# Mutating a nanobody against an Aquificota UPF0033 protein

The target is a UPF0033 domain-containing protein from Aquificota.

Target sequence: MGRVIRLDVRDMEPPQPLVEISRRLGELEEGDRLEVLGSRPFVNLIPRLEELGFKYSIEEVEEGYLLTVER

Starting nanobody, numbered sequentially like the target: QVQLVESGGGLVQTGGSLRLSCAASGRTDGIILVGWFRQAPGKEREFVSSINLEDDEPFYANSVKGRFTISRDNAKNTVYLQMNSLKAEDTAVYYCAALEIVLDDEDEDELGLYWGQGTQVTVSS

Structure prediction before any mutation:
């Protein structure tokens, strides 16, 4: 079983959410899971996740949007 | 725009070593992550290694841990992949990739993703 990395970017000023998500993407190893809670639905990130071969899902939750990424 | 040029590939025997280079040019100040990926014939491209440019923290796929080392020379805008104890299954085209934060005054910042042309690594017995 891999790690679960949790990141809350709701209170960050741009571009910091994208910076932090990108750092965690670079740290994500096989079996790890990244969970990101944000204020927006991450639409600009999706093409990059697909091009890099990540699996992902985005869910609207009570406190915003939850992005889940696996390698 | 960012351009990436890989070099250092070649033919090597099992157990041998190669050092790949990824030289970045153009507008490089927004790059936050550089990684290596590889693709063998008939297989999907797979992650090999990455380095976070803010703190030089390296990460590795399980299949290469202990054998490969990623590093960089900030003065030359170059990232290296030292590949030791090479095996037949390491045979692939190796690609360098760079992830850039692109600032946009209008709405949302974006991620830019750039790839090199690839360099062939062939490991023979």
């Amino acid at each position: 079983m891999g790690r679960v990395i949790r990141l809350d970017v709701r209170d960050m000023e741009p571009p910091q959410p994208l910076v932090e998500i990108s750092r965690r993407l670079g740290e994500l190893e096989e079996g790890d899971r990244l969970e990101v809670l944000g204020s927006r639905p991450f639409v600009n990130l999706i093409p990059r996740l697909e091009e890099l071969g990540f699996k992902y899902s985005i869910e609207e939750v009570e406190e915003g949007y939850l992005l889940t990424v696996e390698r | 725009q960012v351009q990436l040029v890989e070099s250092g590939g070649g033919l090597v025997q099992t157990g041998g070593s190669l050092r790949l280079s990824c030289a970045a040019s153009g507008r490089t100040d927004g790059i936050i992550l550089v990684g290596w990926f590889r693709q063998a014939p008939g297989k999907e491209r797979e992650f090999v290694s990455s380095i976070n440019l803010e703190d030089d923290e390296p990460f590795y796929a399980n299949s290469v841990k202990g054998r490969f080392t990623i590093s960089r020379d900030n003065a030359k805008n170059t990232v290296y992949l030292q590949m030791n104890s090479l095996k037949a299954e390491d045979t692939a085209v190796y690609y360098c990739a760079a992830l850039e934060i692109v600032l946009d005054d209008e709405d949302e910042d974006e991620l830019g993703l750039y790839w090199g042309q690839g360099t062939q690594v062939t490991v023979s017995s």

Every structure and binding effect here is a computational prediction rather than a measurement.

## I101→V and G112→K

The predicted consequence of these CDR3 mutations for complex formation is a gain. Isoleucine 101 lies against the target's P15, L18 and V19, while the smaller valine keeps just L18 and V19. Lysine 112, like the glycine before it, only grazes target R48. Elsewhere, binder I32 picks up target V19 and binder L113 lets go of R48. These shifts offer no clear explanation, but the mutant becomes the current lead.

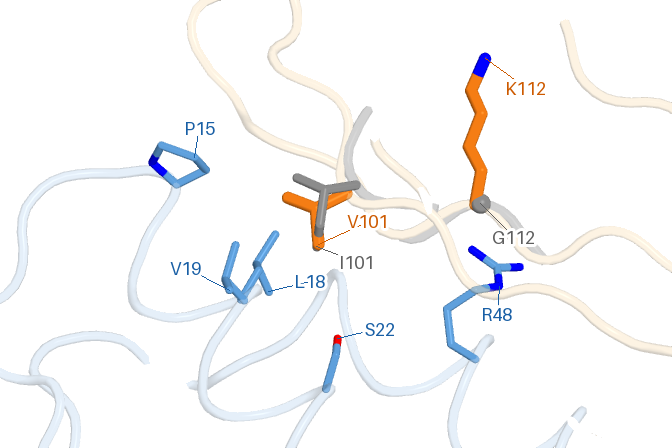
I101→V and G112→K near target P15, L18, V19 and R48, with old side chains gray, new ones orange and target residues blue. In every panel, a dashed line is a polar contact in that particular model; only those that persist from model to model count as bonds in the text.

## L99→G and L113→F

This CDR3 mutant is predicted to underperform the current lead. Glycine has no side chain to replace leucine's contact with target S22, and phenylalanine 113 keeps target L52 but loses E51. Binder L33 and F59 also slip off target G26. Poorer packing is a plausible cause, and neither mutation is kept.

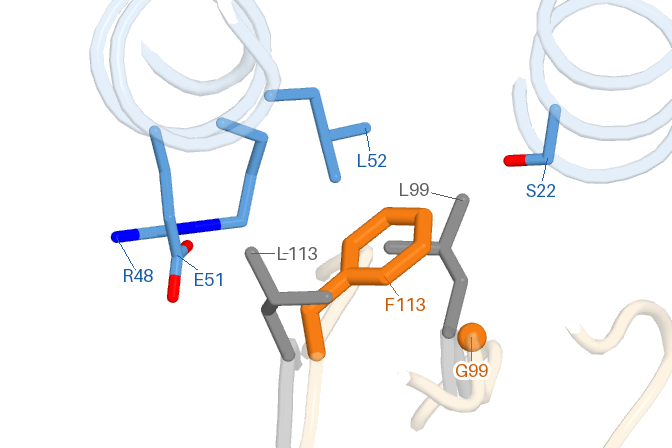
L99→G and L113→F beside target S22, E51 and L52.

## S50→F and L99→M

Modelled affinity sinks below the current lead's. In CDR2, S50 hydrogen-bonds to the backbone of target G26, whereas phenylalanine can only rest against it. Methionine 99 trades target S22 for L52. The lost hydrogen bond may matter, though the two effects cannot be separated. Both mutations are dropped.

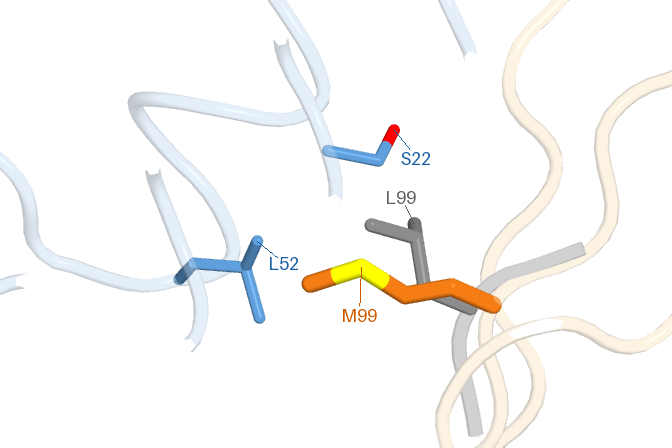
L99→M with target S22 and L52.

## I32→F

This CDR1 mutation seems to hurt predicted binding. Isoleucine touches target V19 and S22, but phenylalanine keeps only S22, and binder L99 loses its own contact there. A rigid ring probably fits this stretch of helix less well than a branched aliphatic chain, so isoleucine stays.

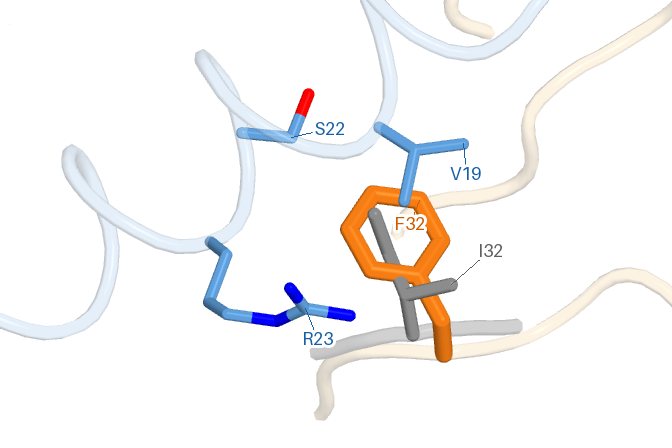
I32→F next to target V19, S22 and R23.

## N52→L and E54→D

Versus the current lead, this CDR2 mutant is expected to bind about equally well. Leucine settles against target R23 and E27, which asparagine only brushes. Aspartate preserves glutamate's salt bridge to R23, suggesting that either acid can reach it. With no clear gain, the lead is unchanged.

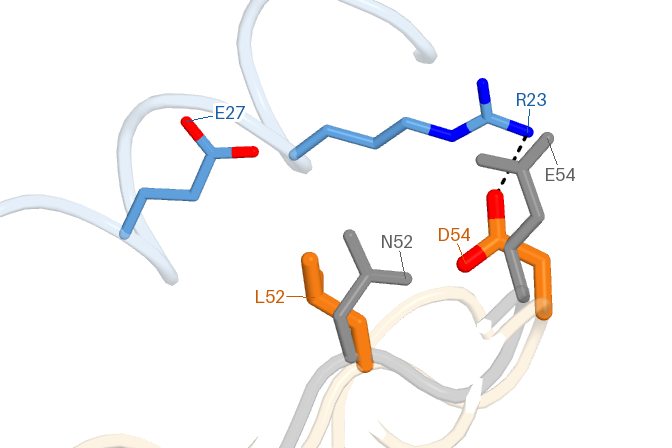
N52→L and E54→D facing target R23 and E27.

## N52→S

The computed effect on binding is a loss. Asparagine's light touch on target R23 and E27 gives way to no lasting contact at all. Since the leucine mutant holds level, this CDR2 position may need more reach than serine offers. Asparagine stays.

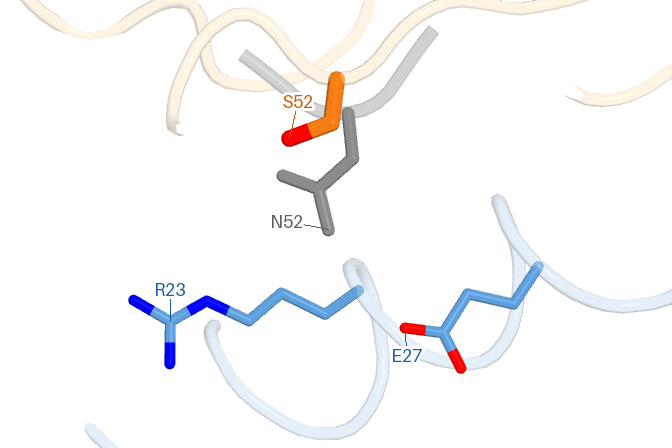
N52→S near target R23 and E27.

## D109→E and L113→V

With these CDR3 mutations, the nanobody is predicted to outperform the current lead by a wide margin. Aspartate 109 touches only target P15. Glutamate, one carbon longer, lies along P14, P15, P17 and L18 and hydrogen-bonds to the L18 backbone. Valine 113 keeps leucine's contacts with target E51 and L52 and adds R48.

Nearby, binder L99 moves from target S22 to L52 and binder L103 gains P14, although binder L111 loses its backbone hydrogen bond to R48. The loop seems to sit better overall, with the credit belonging to the pair. This is now the current lead.

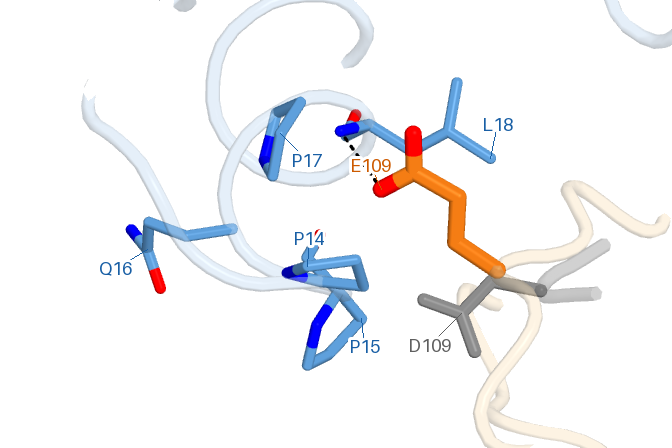
D109→E among target P14, P15, P17 and L18.

## V101→S and V102→H

Predicted affinity falls far below the current lead's. In the lead, CDR3's V101 covers target P15, L18 and V19, while V102 has no stable partner. The mutant cannot be placed reliably on the target, so its contacts are unknown. A polar serine may suit that greasy patch poorly, but histidine could also disturb the loop. Both valines stay.

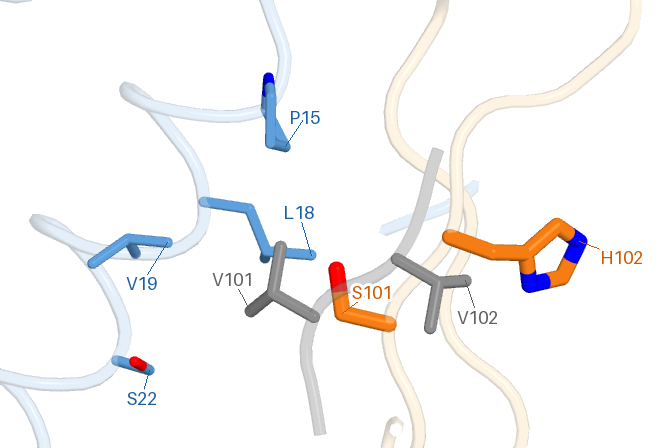
V101→S and V102→H with target P15, L18 and V19.

## F59→E and E109→D

This pair appears to hurt binding badly in the model. Glutamate 59 in CDR2 keeps phenylalanine's contacts with target G26 and E27, but brings a negative charge close to target E29. Aspartate 109 retains target P15 and L18 while losing P14, P17 and the hydrogen bond. Binder E108 also loses its salt bridge to target R40. Repulsion and a looser CDR3 could both contribute, and the pair is discarded.

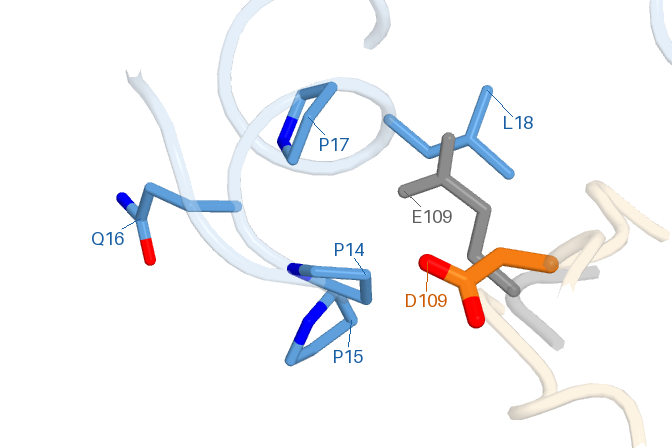
E109→D beside target P14, P15, P17 and L18.

## L33→N

Versus the current lead, this CDR1 mutant is predicted to be the stronger binder. Leucine simply leans on target G26, whereas asparagine's amide hydrogen-bonds to the backbone of target S22. Around it, binder I32 gains target R23, binder N52 hydrogen-bonds to E27, and binder F59 shifts from G26 to E29. Binder V101 gives up P15.

The new polar contact probably helps seat CDR1 and CDR2 along the helix. Made alone, the mutation earns the credit, and it joins the current lead.

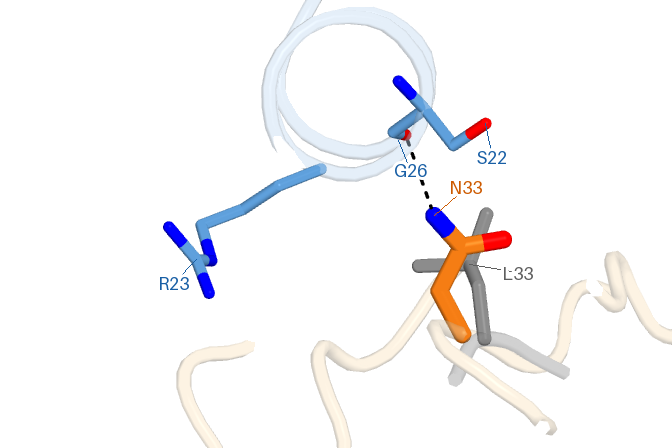
L33→N against target S22, R23 and G26.

## I32→Y and E109→L

The predicted result for complex formation is a large loss. Tyrosine 32 keeps target V19 but leaves S22 and R23, echoing phenylalanine's reduced contact. Leucine 109 still touches target P14, P15 and L18, but misses P17 and cannot make glutamate's hydrogen bond. Binder R45 also loses its bond to the target E51 backbone. Either mutation could be responsible, and neither is kept.

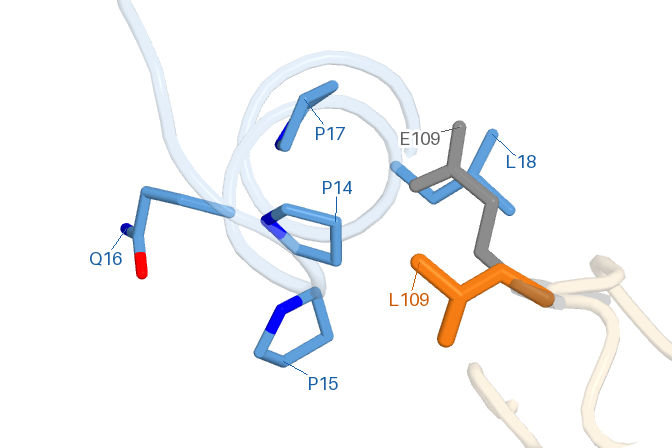
E109→L alongside target P14, P15, P17 and L18.

## L99→Y and V113→F

This mutant is expected to bind far less well than the current lead. In the lead, L99 and V113 both touch target L52, and V113 also meets R48 and E51. The mutant yields no trustworthy bound structure. Two aromatic rings may crowd this shared patch, though that remains a guess. The lead stands.

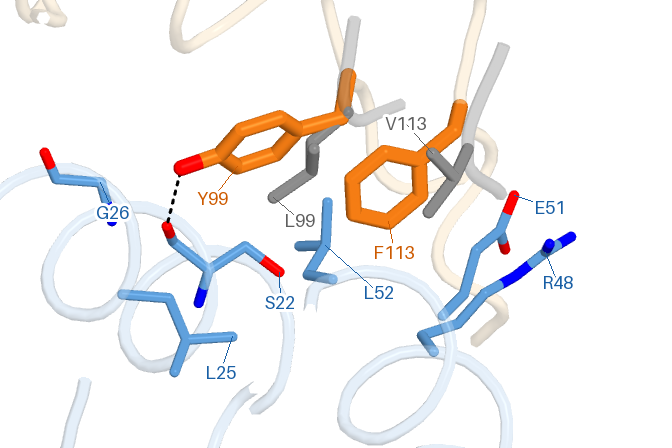
L99→Y and V113→F around target R48, E51 and L52.

## N33→Q and E110→F

Computed affinity drops well below the current lead's. Glutamine 33 still hydrogen-bonds to the target S22 backbone and adds that of R23, but binder I32 loses V19, S22 and R23 altogether. In CDR3, phenylalanine 110 skims target L18 and N44, little more than glutamate's brush with L18. The longer amide may push its neighbor away, although phenylalanine's role is unresolved. Both are dropped.

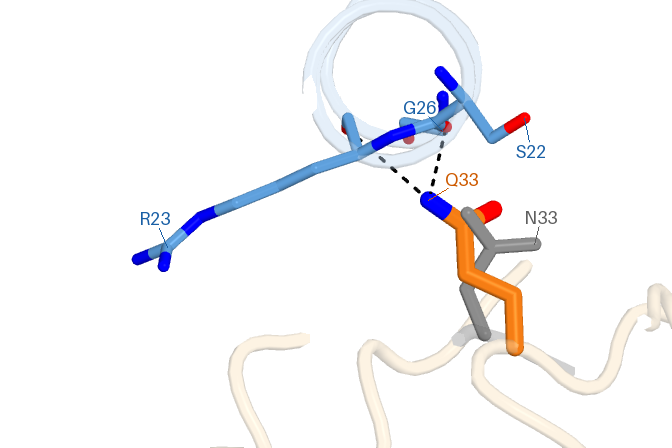
N33→Q near target S22, R23 and G26.

## F59→M

This CDR2 mutation seems to do heavy damage to predicted binding. Methionine keeps phenylalanine's contacts with target E27 and E29 and even adds L28, yet binder I32 again comes away from V19, S22 and R23. The flat ring may hold the nanobody in an orientation that a flexible chain does not. Phenylalanine stays.

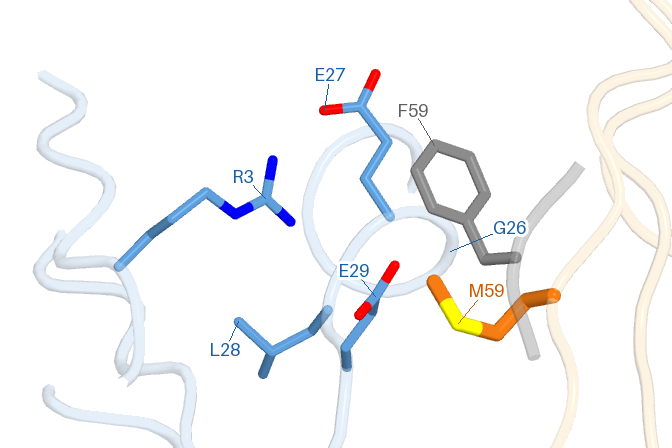
F59→M beside target E27, L28 and E29.

## I32→L and E109→S

Versus the current lead, this mutant is predicted to bind about as well. Leucine 32 keeps only target V19, losing S22 and R23. Serine 109 keeps target P15 and L18 but loses P14, P17 and the hydrogen bond. The thinner contacts do not explain the level result, which suggests that glutamate's bond is dispensable in this combination. The lead is unchanged.

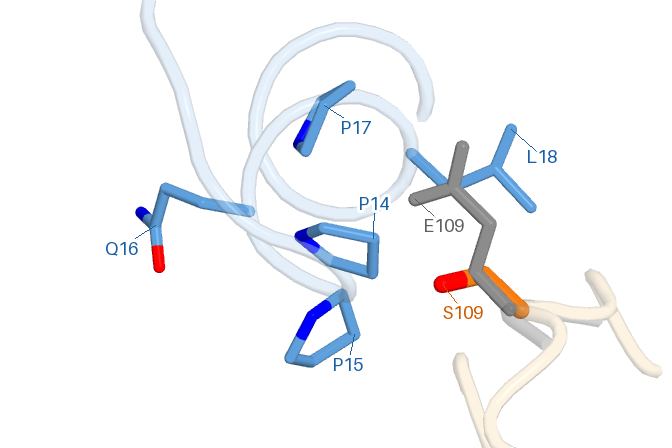
E109→S with target P14, P15, P17 and L18.

## F59→K and E109→F

The modelled effect on binding is a steep loss. Lysine 59 still touches target E27 and E29, but puts its positive charge near target R3, and binder N52 and Y60 lose their hydrogen bonds to E27 and E29. Phenylalanine 109 holds target P14 and P15 but leaves P17 and L18. Losing the ring at 59 may be enough to explain this, given the methionine result. Neither mutation is kept.

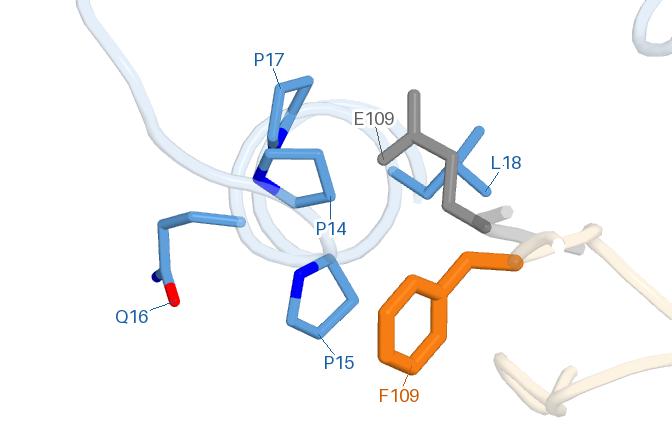
E109→F next to target P14, P15, P17 and L18.

## N33→D and V113→N

This mutant is predicted to fall far short of the current lead, and no dependable binding mode emerges. The lead's N33 bonds to the target S22 backbone, and its V113 sits against target R48, E51 and L52. Aspartate lacks the amide's hydrogen-bond donor, while asparagine puts a polar group on a packing surface. Either could be costly, and both are discarded.

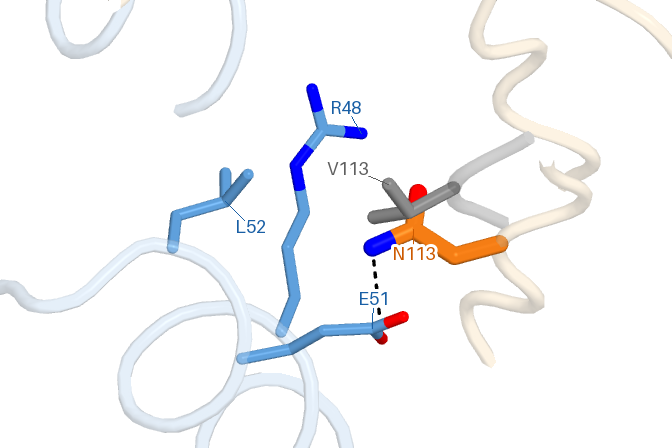
V113→N with target R48, E51 and L52.

## The final design

The best design is the L33→N mutant, which also carries I101→V, D109→E, G112→K and L113→V. It is predicted to bind far better than the starting nanobody, with a confidently modelled interface.

Final sequence: QVQLVESGGGLVQTGGSLRLSCAASGRTDGIINVGWFRQAPGKEREFVSSINLEDDEPFYANSVKGRFTISRDNAKNTVYLQMNSLKAEDTAVYYCAALEVVLDDEDEEELKVYWGQGTQVTVSS

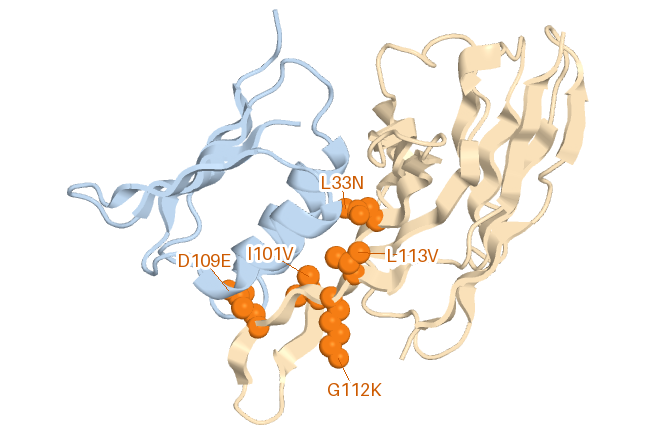
The whole final complex, with the target pale blue, the binder pale orange and the mutated side chains as orange spheres.

## What this target wants from a binder

Along the target's S22–E29 stretch, the predictions favor an aliphatic residue at binder position 32, asparagine at 33, something longer than serine at 52, an acid at 54 facing R23, and phenylalanine at 59. The evidence at 32, 33, 52 and 59 is firmest, because each was mutated alone. Binder S50 and K65 complete this edge, with a hydrogen bond to target G26 and a salt bridge to E29.

In CDR3, the predictions favor compact hydrophobic side chains: V101 on target L18 and V19, L99 on L52, and V113 on R48, E51 and L52. Glutamate at 109 spans the target's proline-rich patch, though serine is tolerated alongside leucine 32. Binder E108 pairs with target R40, and framework F37, R45 and W115 hold target E51 and L52.

The predictions argue against aromatic rings at binder positions 32, 99 and 113, polar residues at 101 and 113, and methionine or a charge at 59. Most of those warnings come from paired mutations, so they remain tentative.